Reading nanobody mutations against a DSBA-like thioredoxin domain protein

The target is a DSBA-like thioredoxin domain-containing protein from a Clostridiaceae bacterium: MNILEVFFDYECPYCMKGYEYLRKHLPAHPEITVVFRPCEAHPRPEDHPPHTDLAIQGYYFAKVKNNDLHAYNTRLFEAVHKDEIDVENPHVLADYVADLVDRDDYVRVLQDGTYREIQEKGNDYAYEDNDVWFLPAFRMNGETLDAVGDVGVTEEQVSDFLRKAKR

The binder starts as this nanobody: QVQLQESGGGLVQAGGSLRLSCAASGSPRVPDTMGWYRQAPGKQRELVAHSDYDDLTDYADSVKGRFTISRDNAKNTVYLQMNSLKPEDTAVYYCNASLYDFWGGKYDYWGQGTQVTVSS

A model of the two together, with the target as the first chain:
Amino acid sequence: MNILEVFFDYECPYCMKGYEYLRKHLPAHPEITVVFRPCEAHPRPEDHPPHTDLAIQGYYFAKVKNNDLHAYNTRLFEAVHKDEIDVENPHVLADYVADLVDRDDYVRVLQDGTYREIQEKGNDYAYEDNDVWFLPAFRMNGETLDAVGDVGVTEEQVSDFLRKAKR
Amino acid sequence: QVQLQESGGGLVQAGGSLRLSCAASGSPRVPDTMGWYRQAPGKQRELVAHSDYDDLTDYADSVKGRFTISRDNAKNTVYLQMNSLKPEDTAVYYCNASLYDFWGGKYDYWGQGTQVTVSS
């Protein structure tokens, strides 16, 4: 069983690149199950906008509702890096992803904090439990691939890491 | 390719319990989500419950507190524990598994269904 854990934040441009490499190379590895582990690169009280806690809570909503998570992740990278929308505003987020999730329920769960606890625990899981210090980070079969600060990961590193899957 | 085999259906008195199971064979990997849908005669198929890989679950309002979904990822198997059954729960119950594909989207697979009949 090959479980690939991917630690990432939507605000991190190196995560966006790592996600693109993953998306490109994963079709060659039908034996890998990907488990996304979103976490905040710059959680409050650090003053480093945009804060993506709501976007990540939206990820868990989409996951629970069996929505298209890969479309959601792609859209949220675009939200931050392409269209630069206000991802700290639940209504702006909901309008941006309204074709992917139920808009009214999405706004409600963000306003109510329904997924806040699991989102905050995702930070602890990355930083405390898995010693993730730079994003993106990858874990599979006891192997690790961590980004290098201000560099990220290379396409070759990601491709080589996926080949560690057991056949 | 991916094949789902349900078991555990049958006839039960109101207030009784049943446990459904469904194993996925021929899957290249652990399914991203597994779940249960049901269809009563003359009605549309509706979600009962589903669970992702990490046991993040969703339930239909009509079954909350009475039904519990669980899964065994090592066996690619999902279970539905149905307690406090009502005649309104009578339906064919279908197992579902979803596999995500980064380049092509989401693929859904369905079992053949198992009849659950709750008599008063």

The site spans target helices, strands and loops. Binder CDR1 lies along target Pro30 to Thr33, CDR2 brings aspartates to target Arg37, Lys63 and Lys65, and CDR3 reaches both the target's Asn66 loop and a largely hydrophobic patch around its Leu22 and Leu26. Numbering is sequential along each chain, with no antibody scheme.

All structures and binding outcomes here come from computation, not measurement. Each mutant is made from and compared with the current lead, initially the starting nanobody.

What does T33K+W103H+K106V do? It is predicted to be advantageous and becomes the current lead. In CDR1, Thr33 only grazes target Asn66, whereas the longer Lys33 rests against it and hydrogen-bonds to the target's Lys63 backbone. In CDR3, His103 keeps tryptophan's contact with target Pro27 and adds a hydrogen bond to the target's Arg23 backbone. Together these gains may outweigh the bond to the target's Asn66 backbone that leaves with Lys106.

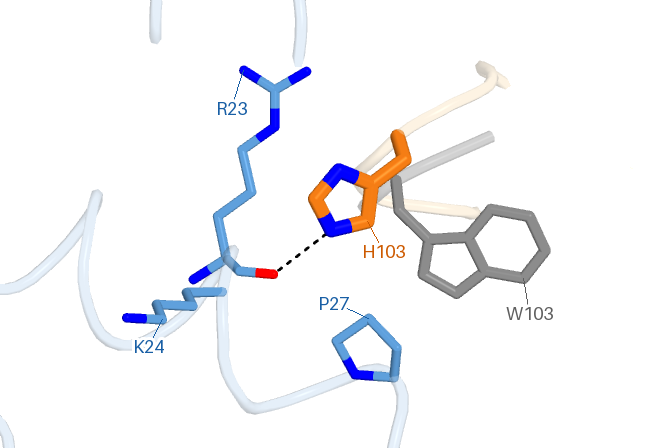
W103H beside target Arg23 and Pro27, with the old side chain gray, the new one orange and target residues blue. These views use one predicted model apiece and draw its polar contacts as dashes; some don't hold up in repeat predictions, and the text doesn't count them.

How does P28R+V30H+Y100W fare? The modelled interaction gets weaker, so the lead stays. Binder Arg28 adds a salt bridge to target Glu31, and Trp100 touches target Leu69 as tyrosine does. However, His30 lacks valine's contact with target Ile3, and binder Arg29 loses its hydrogen bond to the target's Pro30 backbone. No single mutation can be blamed.

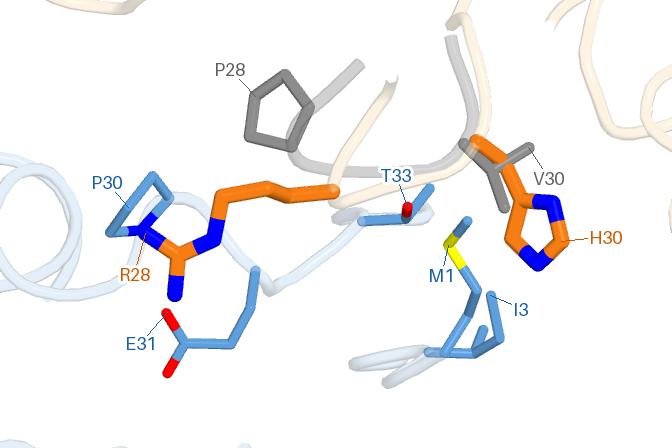
V30H and P28R with target Met1, Ile3, Pro30, Glu31 and Thr33.

What about H50K+Y53P+D108Y? This is predicted to be severely damaging, and no reliable binding arrangement emerges. In the lead's CDR2, His50 hydrogen-bonds to the target's Val64 backbone and Tyr53 covers target Ile3 and Val35, while CDR3's Asp108 is peripheral. Proline could both uncover that hydrophobic surface and distort the loop.

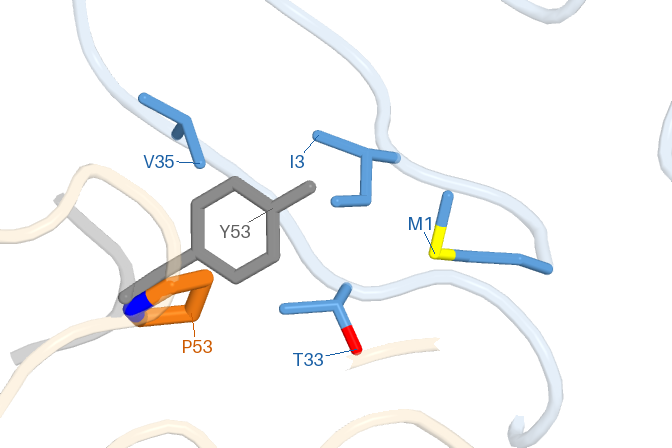
Y53P near target Ile3 and Val35.

Does D58G+Y100K+D108N help or hurt? The modelled interaction gets much weaker, and the nanobody cannot be placed with confidence. Glycine removes the carboxylate that pairs binder Asp58 with target Lys65, and lysine replaces the ring lying against target Leu69. Either loss could matter more than altering Asp108, which only skims target Asn66.

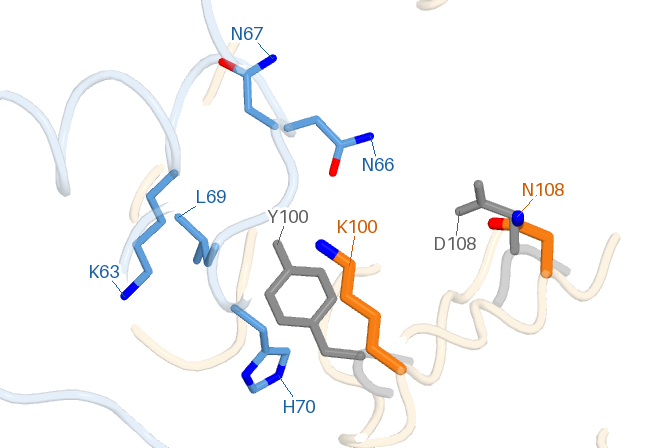
Y100K and D108N near target Asn66, Asn67 and Leu69.

What follows from P28G+S98T+G105D? The mutant is predicted to be damaging. Gly28 gives up proline's contact with target Pro30, and CDR3's Thr98 and Asp105 find no lasting partners at already marginal positions. Binder Arg29 shifts its hydrogen bond from target Pro30 to Thr33 and leaves target Ile32, perhaps because glycine loosens CDR1. Binder Tyr100 also parts from target Leu69.

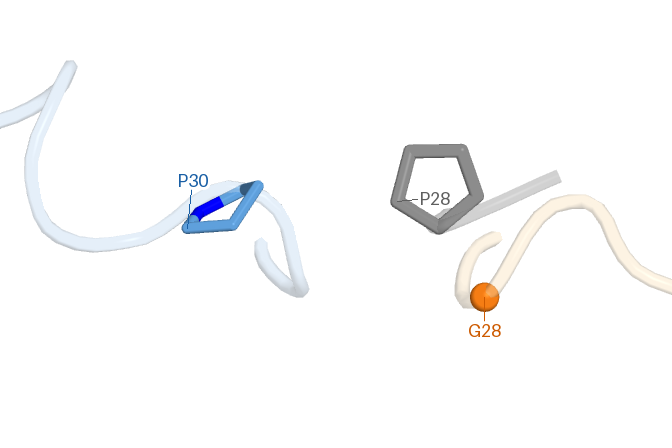
P28G beside target Pro30.

Where does V30H+Y100W+V106K take the design? The modelled interaction gets stronger, making this the current lead. Where Tyr100 touches target Leu69, the broader Trp100 lies along target Asn66, Asn67 and Asp68 and hydrogen-bonds to Asn66, as binder Ser98 now does too. His30 keeps the backbone bond to target Thr33, and the restored Lys106 makes little contact. V30H+Y100W also appears in an earlier, weaker mutant, so its effect seems to depend on the accompanying residues.

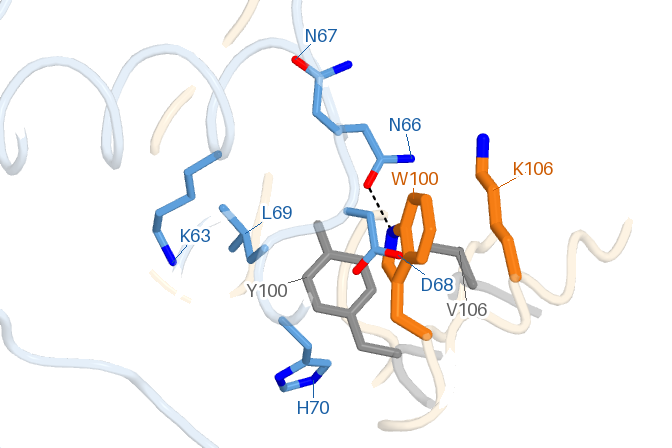
Y100W and V106K with target Asn66, Asn67, Asp68 and Leu69.

How does the interface respond to P28V+K33P+L56G? The modelled interaction weakens. Val28 still meets target Pro30, but Pro33 has no amine to replace lysine's hydrogen bonds to the target backbone at Lys63 and Val64. In CDR2, Gly56 surrenders most of leucine's packing against that same stretch, so the trouble plausibly lies at this helix.

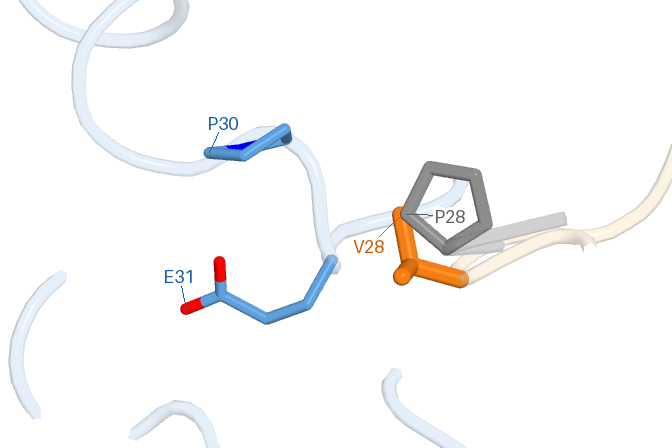
P28V next to target Pro30 and Glu31.

What is the effect of P28R+G104E? It is predicted to be advantageous, and both mutations pass into the current lead. Arg28 preserves the contact with target Pro30 and forms a salt bridge with target Glu31, while Glu104 trades glycine's faint touch on target Asp68 for no stable contact. The new charge pair may outweigh the nearby positive charge of target Arg167 and the loss of binder Phe102's backbone bond to target Arg23, though neither mutation is tested alone.

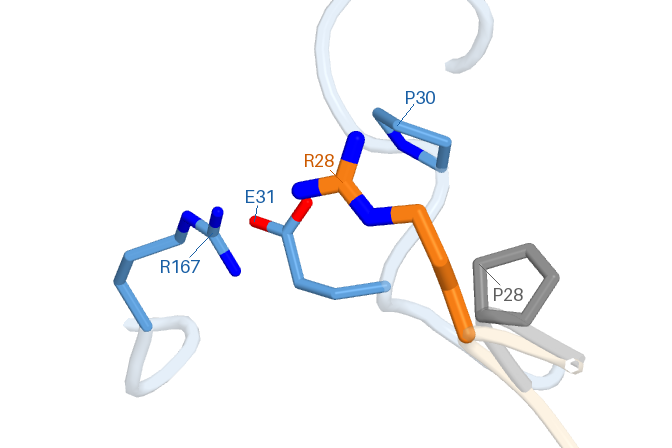
P28R with target Pro30, Glu31 and Arg167.

And R28F+S98Q? The modelled interaction gets far weaker. Phe28 reaches target Pro30 but cannot form the salt bridge. Gln98 hydrogen-bonds to target Asn66 just as serine does, yet binder Lys33 and His50 both lose their bonds to the target's Val64 backbone. The longer glutamine may be displacing its neighbours.

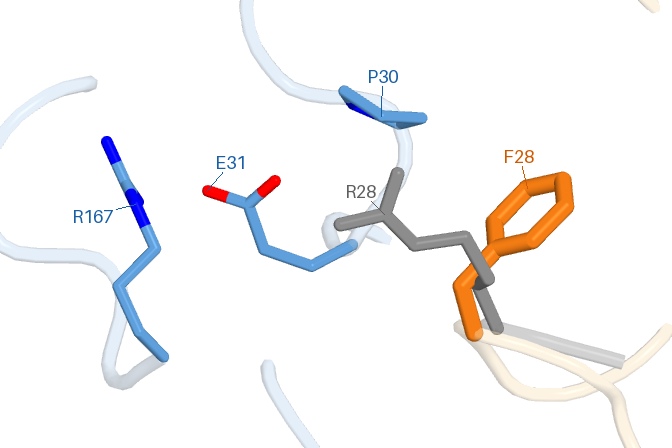
R28F beside target Pro30, Glu31 and Arg167.

What happens with R28G+Y53R+L56G? It is predicted to be highly damaging, leaving no dependable model of the complex. The glycines remove the lead's salt bridge to target Glu31 and its packing against target Lys63, Val64 and Ile118. Arg53 would also bring a charge to target Ile3 and Val35, which probably suit tyrosine's ring better.

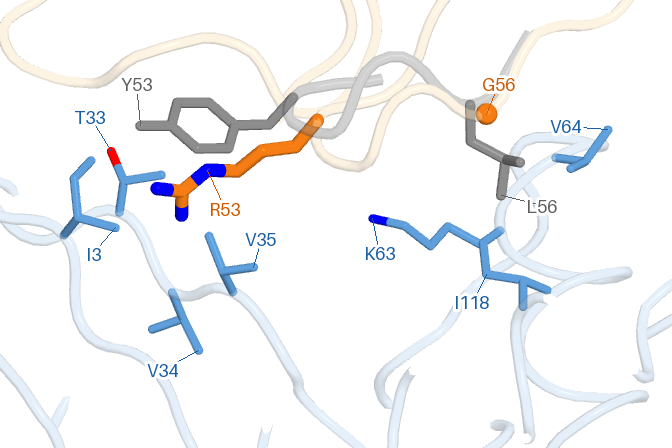
Y53R and L56G, laid onto the earlier design's pose, with target Ile3, Val35, Lys63, Val64 and Ile118.

How does R28K+W100G compare with the lead? Its modelled interaction is much weaker. Although still positive, Lys28 does not pair with target Glu31. Gly100 abandons tryptophan's contacts along the target's Asn66 loop, binder Ser98 loses its hydrogen bond there, and binder Asp54 loses its salt bridge to target Lys63. The large ring may help hold the surrounding interface in place.

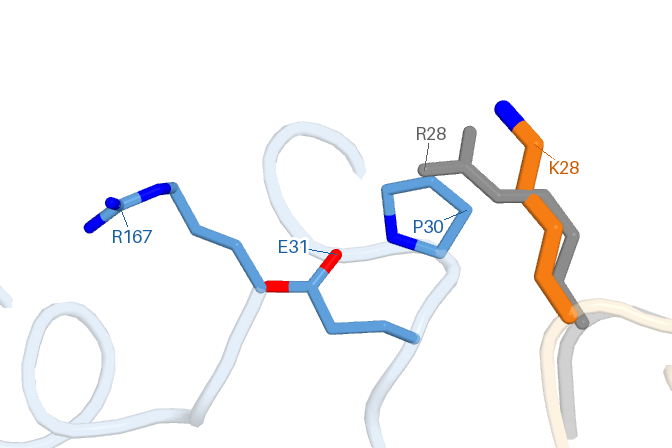
R28K near target Pro30, Glu31 and Arg167.

What comes of R28T+L56F+D101T? It is predicted to be tolerated, with essentially no change, and the lead is kept. Thr28 exchanges the salt bridge for a hydrogen bond to the target's Pro30 backbone. Phe56 retains leucine's partners and adds target Tyr60, while Thr101, like aspartate, merely brushes target His70. Gains and losses may cancel.

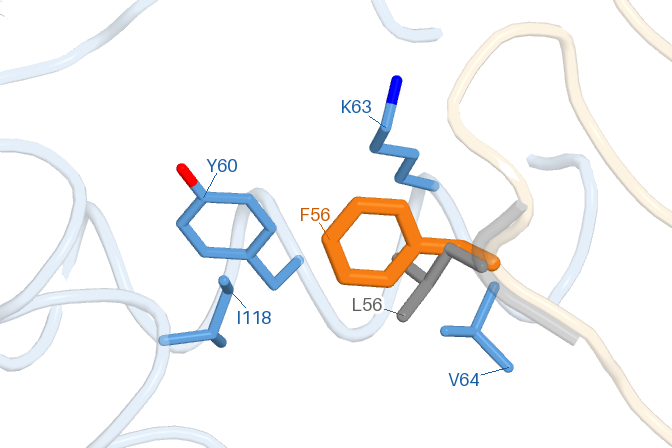
L56F among target Tyr60, Lys63, Val64 and Ile118.

Which way does R29P+L56S go? The modelled interaction gets far weaker, and the binder's placement becomes uncertain. In the lead, Arg29 lies against target Ile32 and Thr33, and proline could bend CDR1 away from that strand. Small, polar serine is also unlikely to replace leucine against target Val64 and Ile118.

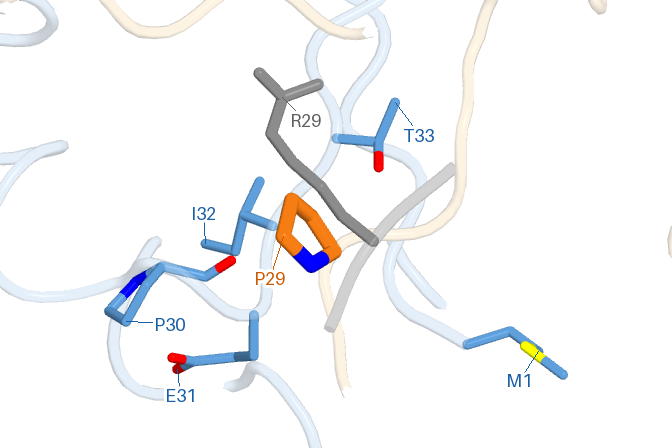
R29P with target Pro30, Ile32 and Thr33.

What would you expect of W100L+H103D? The pair is predicted to be strongly damaging. Leu100 touches target Leu69 instead of spanning target Asn66 to Asp68, and its side chain cannot donate a hydrogen bond. Asp103 loses histidine's packing and hydrogen bond at target Arg23, plausibly because a carboxylate cannot donate to a backbone carbonyl.

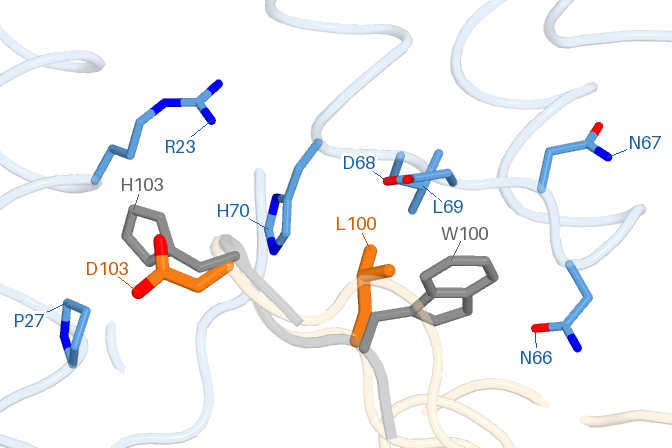
W100L and H103D with target Arg23, Pro27, Asn66 and Leu69.

How does D101G+F102N+H103R turn out? The modelled interaction weakens greatly. The lead's Phe102 nestles among target Tyr19, Leu22, Arg23, Leu26 and His70. Of these, Asn102 keeps only Leu26, and its new hydrogen bonds to the target backbone at His29 and Ile32 apparently cannot compensate. Arg103 also loses the bond to target Arg23, while Gly101 remains marginal.

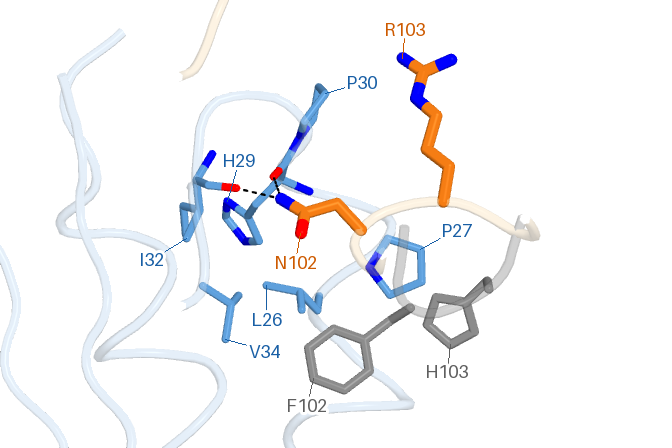
F102N and H103R, with the old binder laid onto the new pose, near target Leu26, Pro27, His29 and Ile32.

What does R28D+H30I+W100Y bring? It is predicted to be damaging. Tyr100 engages the target's Asn66 loop well and Ile30 keeps the backbone bond to target Thr33, though it loses target Met1. Asp28 puts a negative charge against target Glu31 in place of a salt bridge, a likely cost, and binder His50 loses its bond to target Val64.

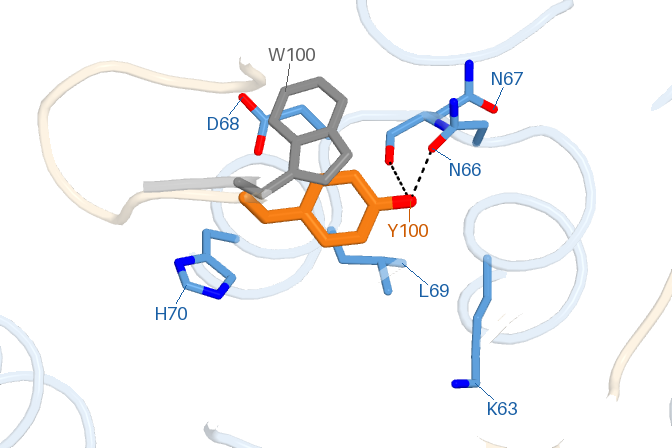
W100Y with target Asn66, Asn67, Asp68, Leu69 and His70.

Does Y53M+L56Y+F102T help or hurt? The modelled interaction gets much weaker, with no trustworthy placement. Met53 removes the ring covering target Ile3 and Val35, and Thr102 is probably too small for the patch around target Leu22. Since an aromatic residue at binder position 56 appears in a tolerated mutant, these losses are likelier culprits than Tyr56.

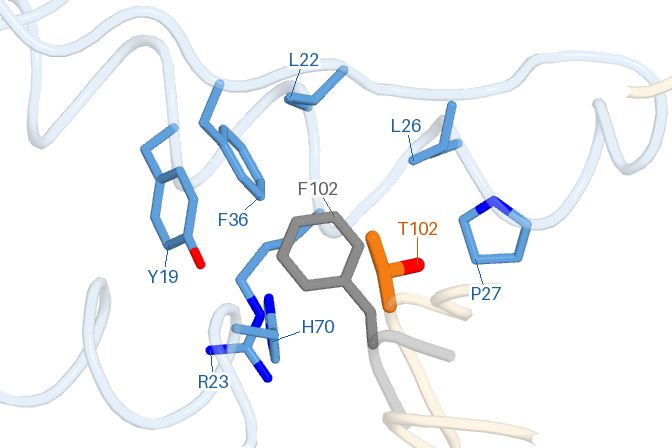
F102T among target Tyr19, Leu22, Arg23, Leu26 and His70.

The best design overall carries P28R+V30H+T33K+Y100W+W103H+G104E, with Lys106 restored. Its interface is confidently modelled, and its predicted interaction is far stronger than the starting nanobody's.

Its sequence is: QVQLQESGGGLVQAGGSLRLSCAASGSRRHPDKMGWYRQAPGKQRELVAHSDYDDLTDYADSVKGRFTISRDNAKNTVYLQMNSLKPEDTAVYYCNASLWDFHEGKYDYWGQGTQVTVSS

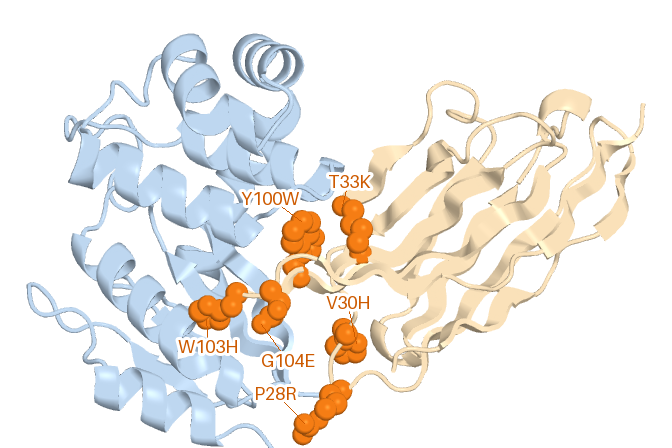
The whole final complex, with the target pale blue, the binder pale orange and side chains that differ from the start as orange spheres.

What, then, does this target want? The predictions favor large side chains at the main packing sites: binder Phe102 in the patch around target Leu22 and Leu26, Tyr53 over target Ile3 and Val35, and leucine or possibly phenylalanine at position 56 against target Val64 and Ile118. At binder position 100 they favor an aromatic hydrogen-bond donor along the target's Asn66 loop, tryptophan in the best design, with Ser98 alongside.

Around these sites, the predictions favor donors that reach the target backbone, namely binder Lys33, His50 and His103, and a CDR1 that holds Arg29 and His30 against target Thr33. They also favor complementary charges, with binder Asp52, Asp54 and Asp58 facing the target's Arg37, Lys63 and Lys65 cluster. Binder Arg28 pairs with target Glu31, although threonine there is tolerated in one combination.

The predictions disfavor mutants that put proline into contacting loop positions, shrink the packing residues to glycine or small polar side chains, or place an acid beside target Glu31. Because every mutant combines mutations, these preferences are inferences, and the same mutation can fare differently in different company.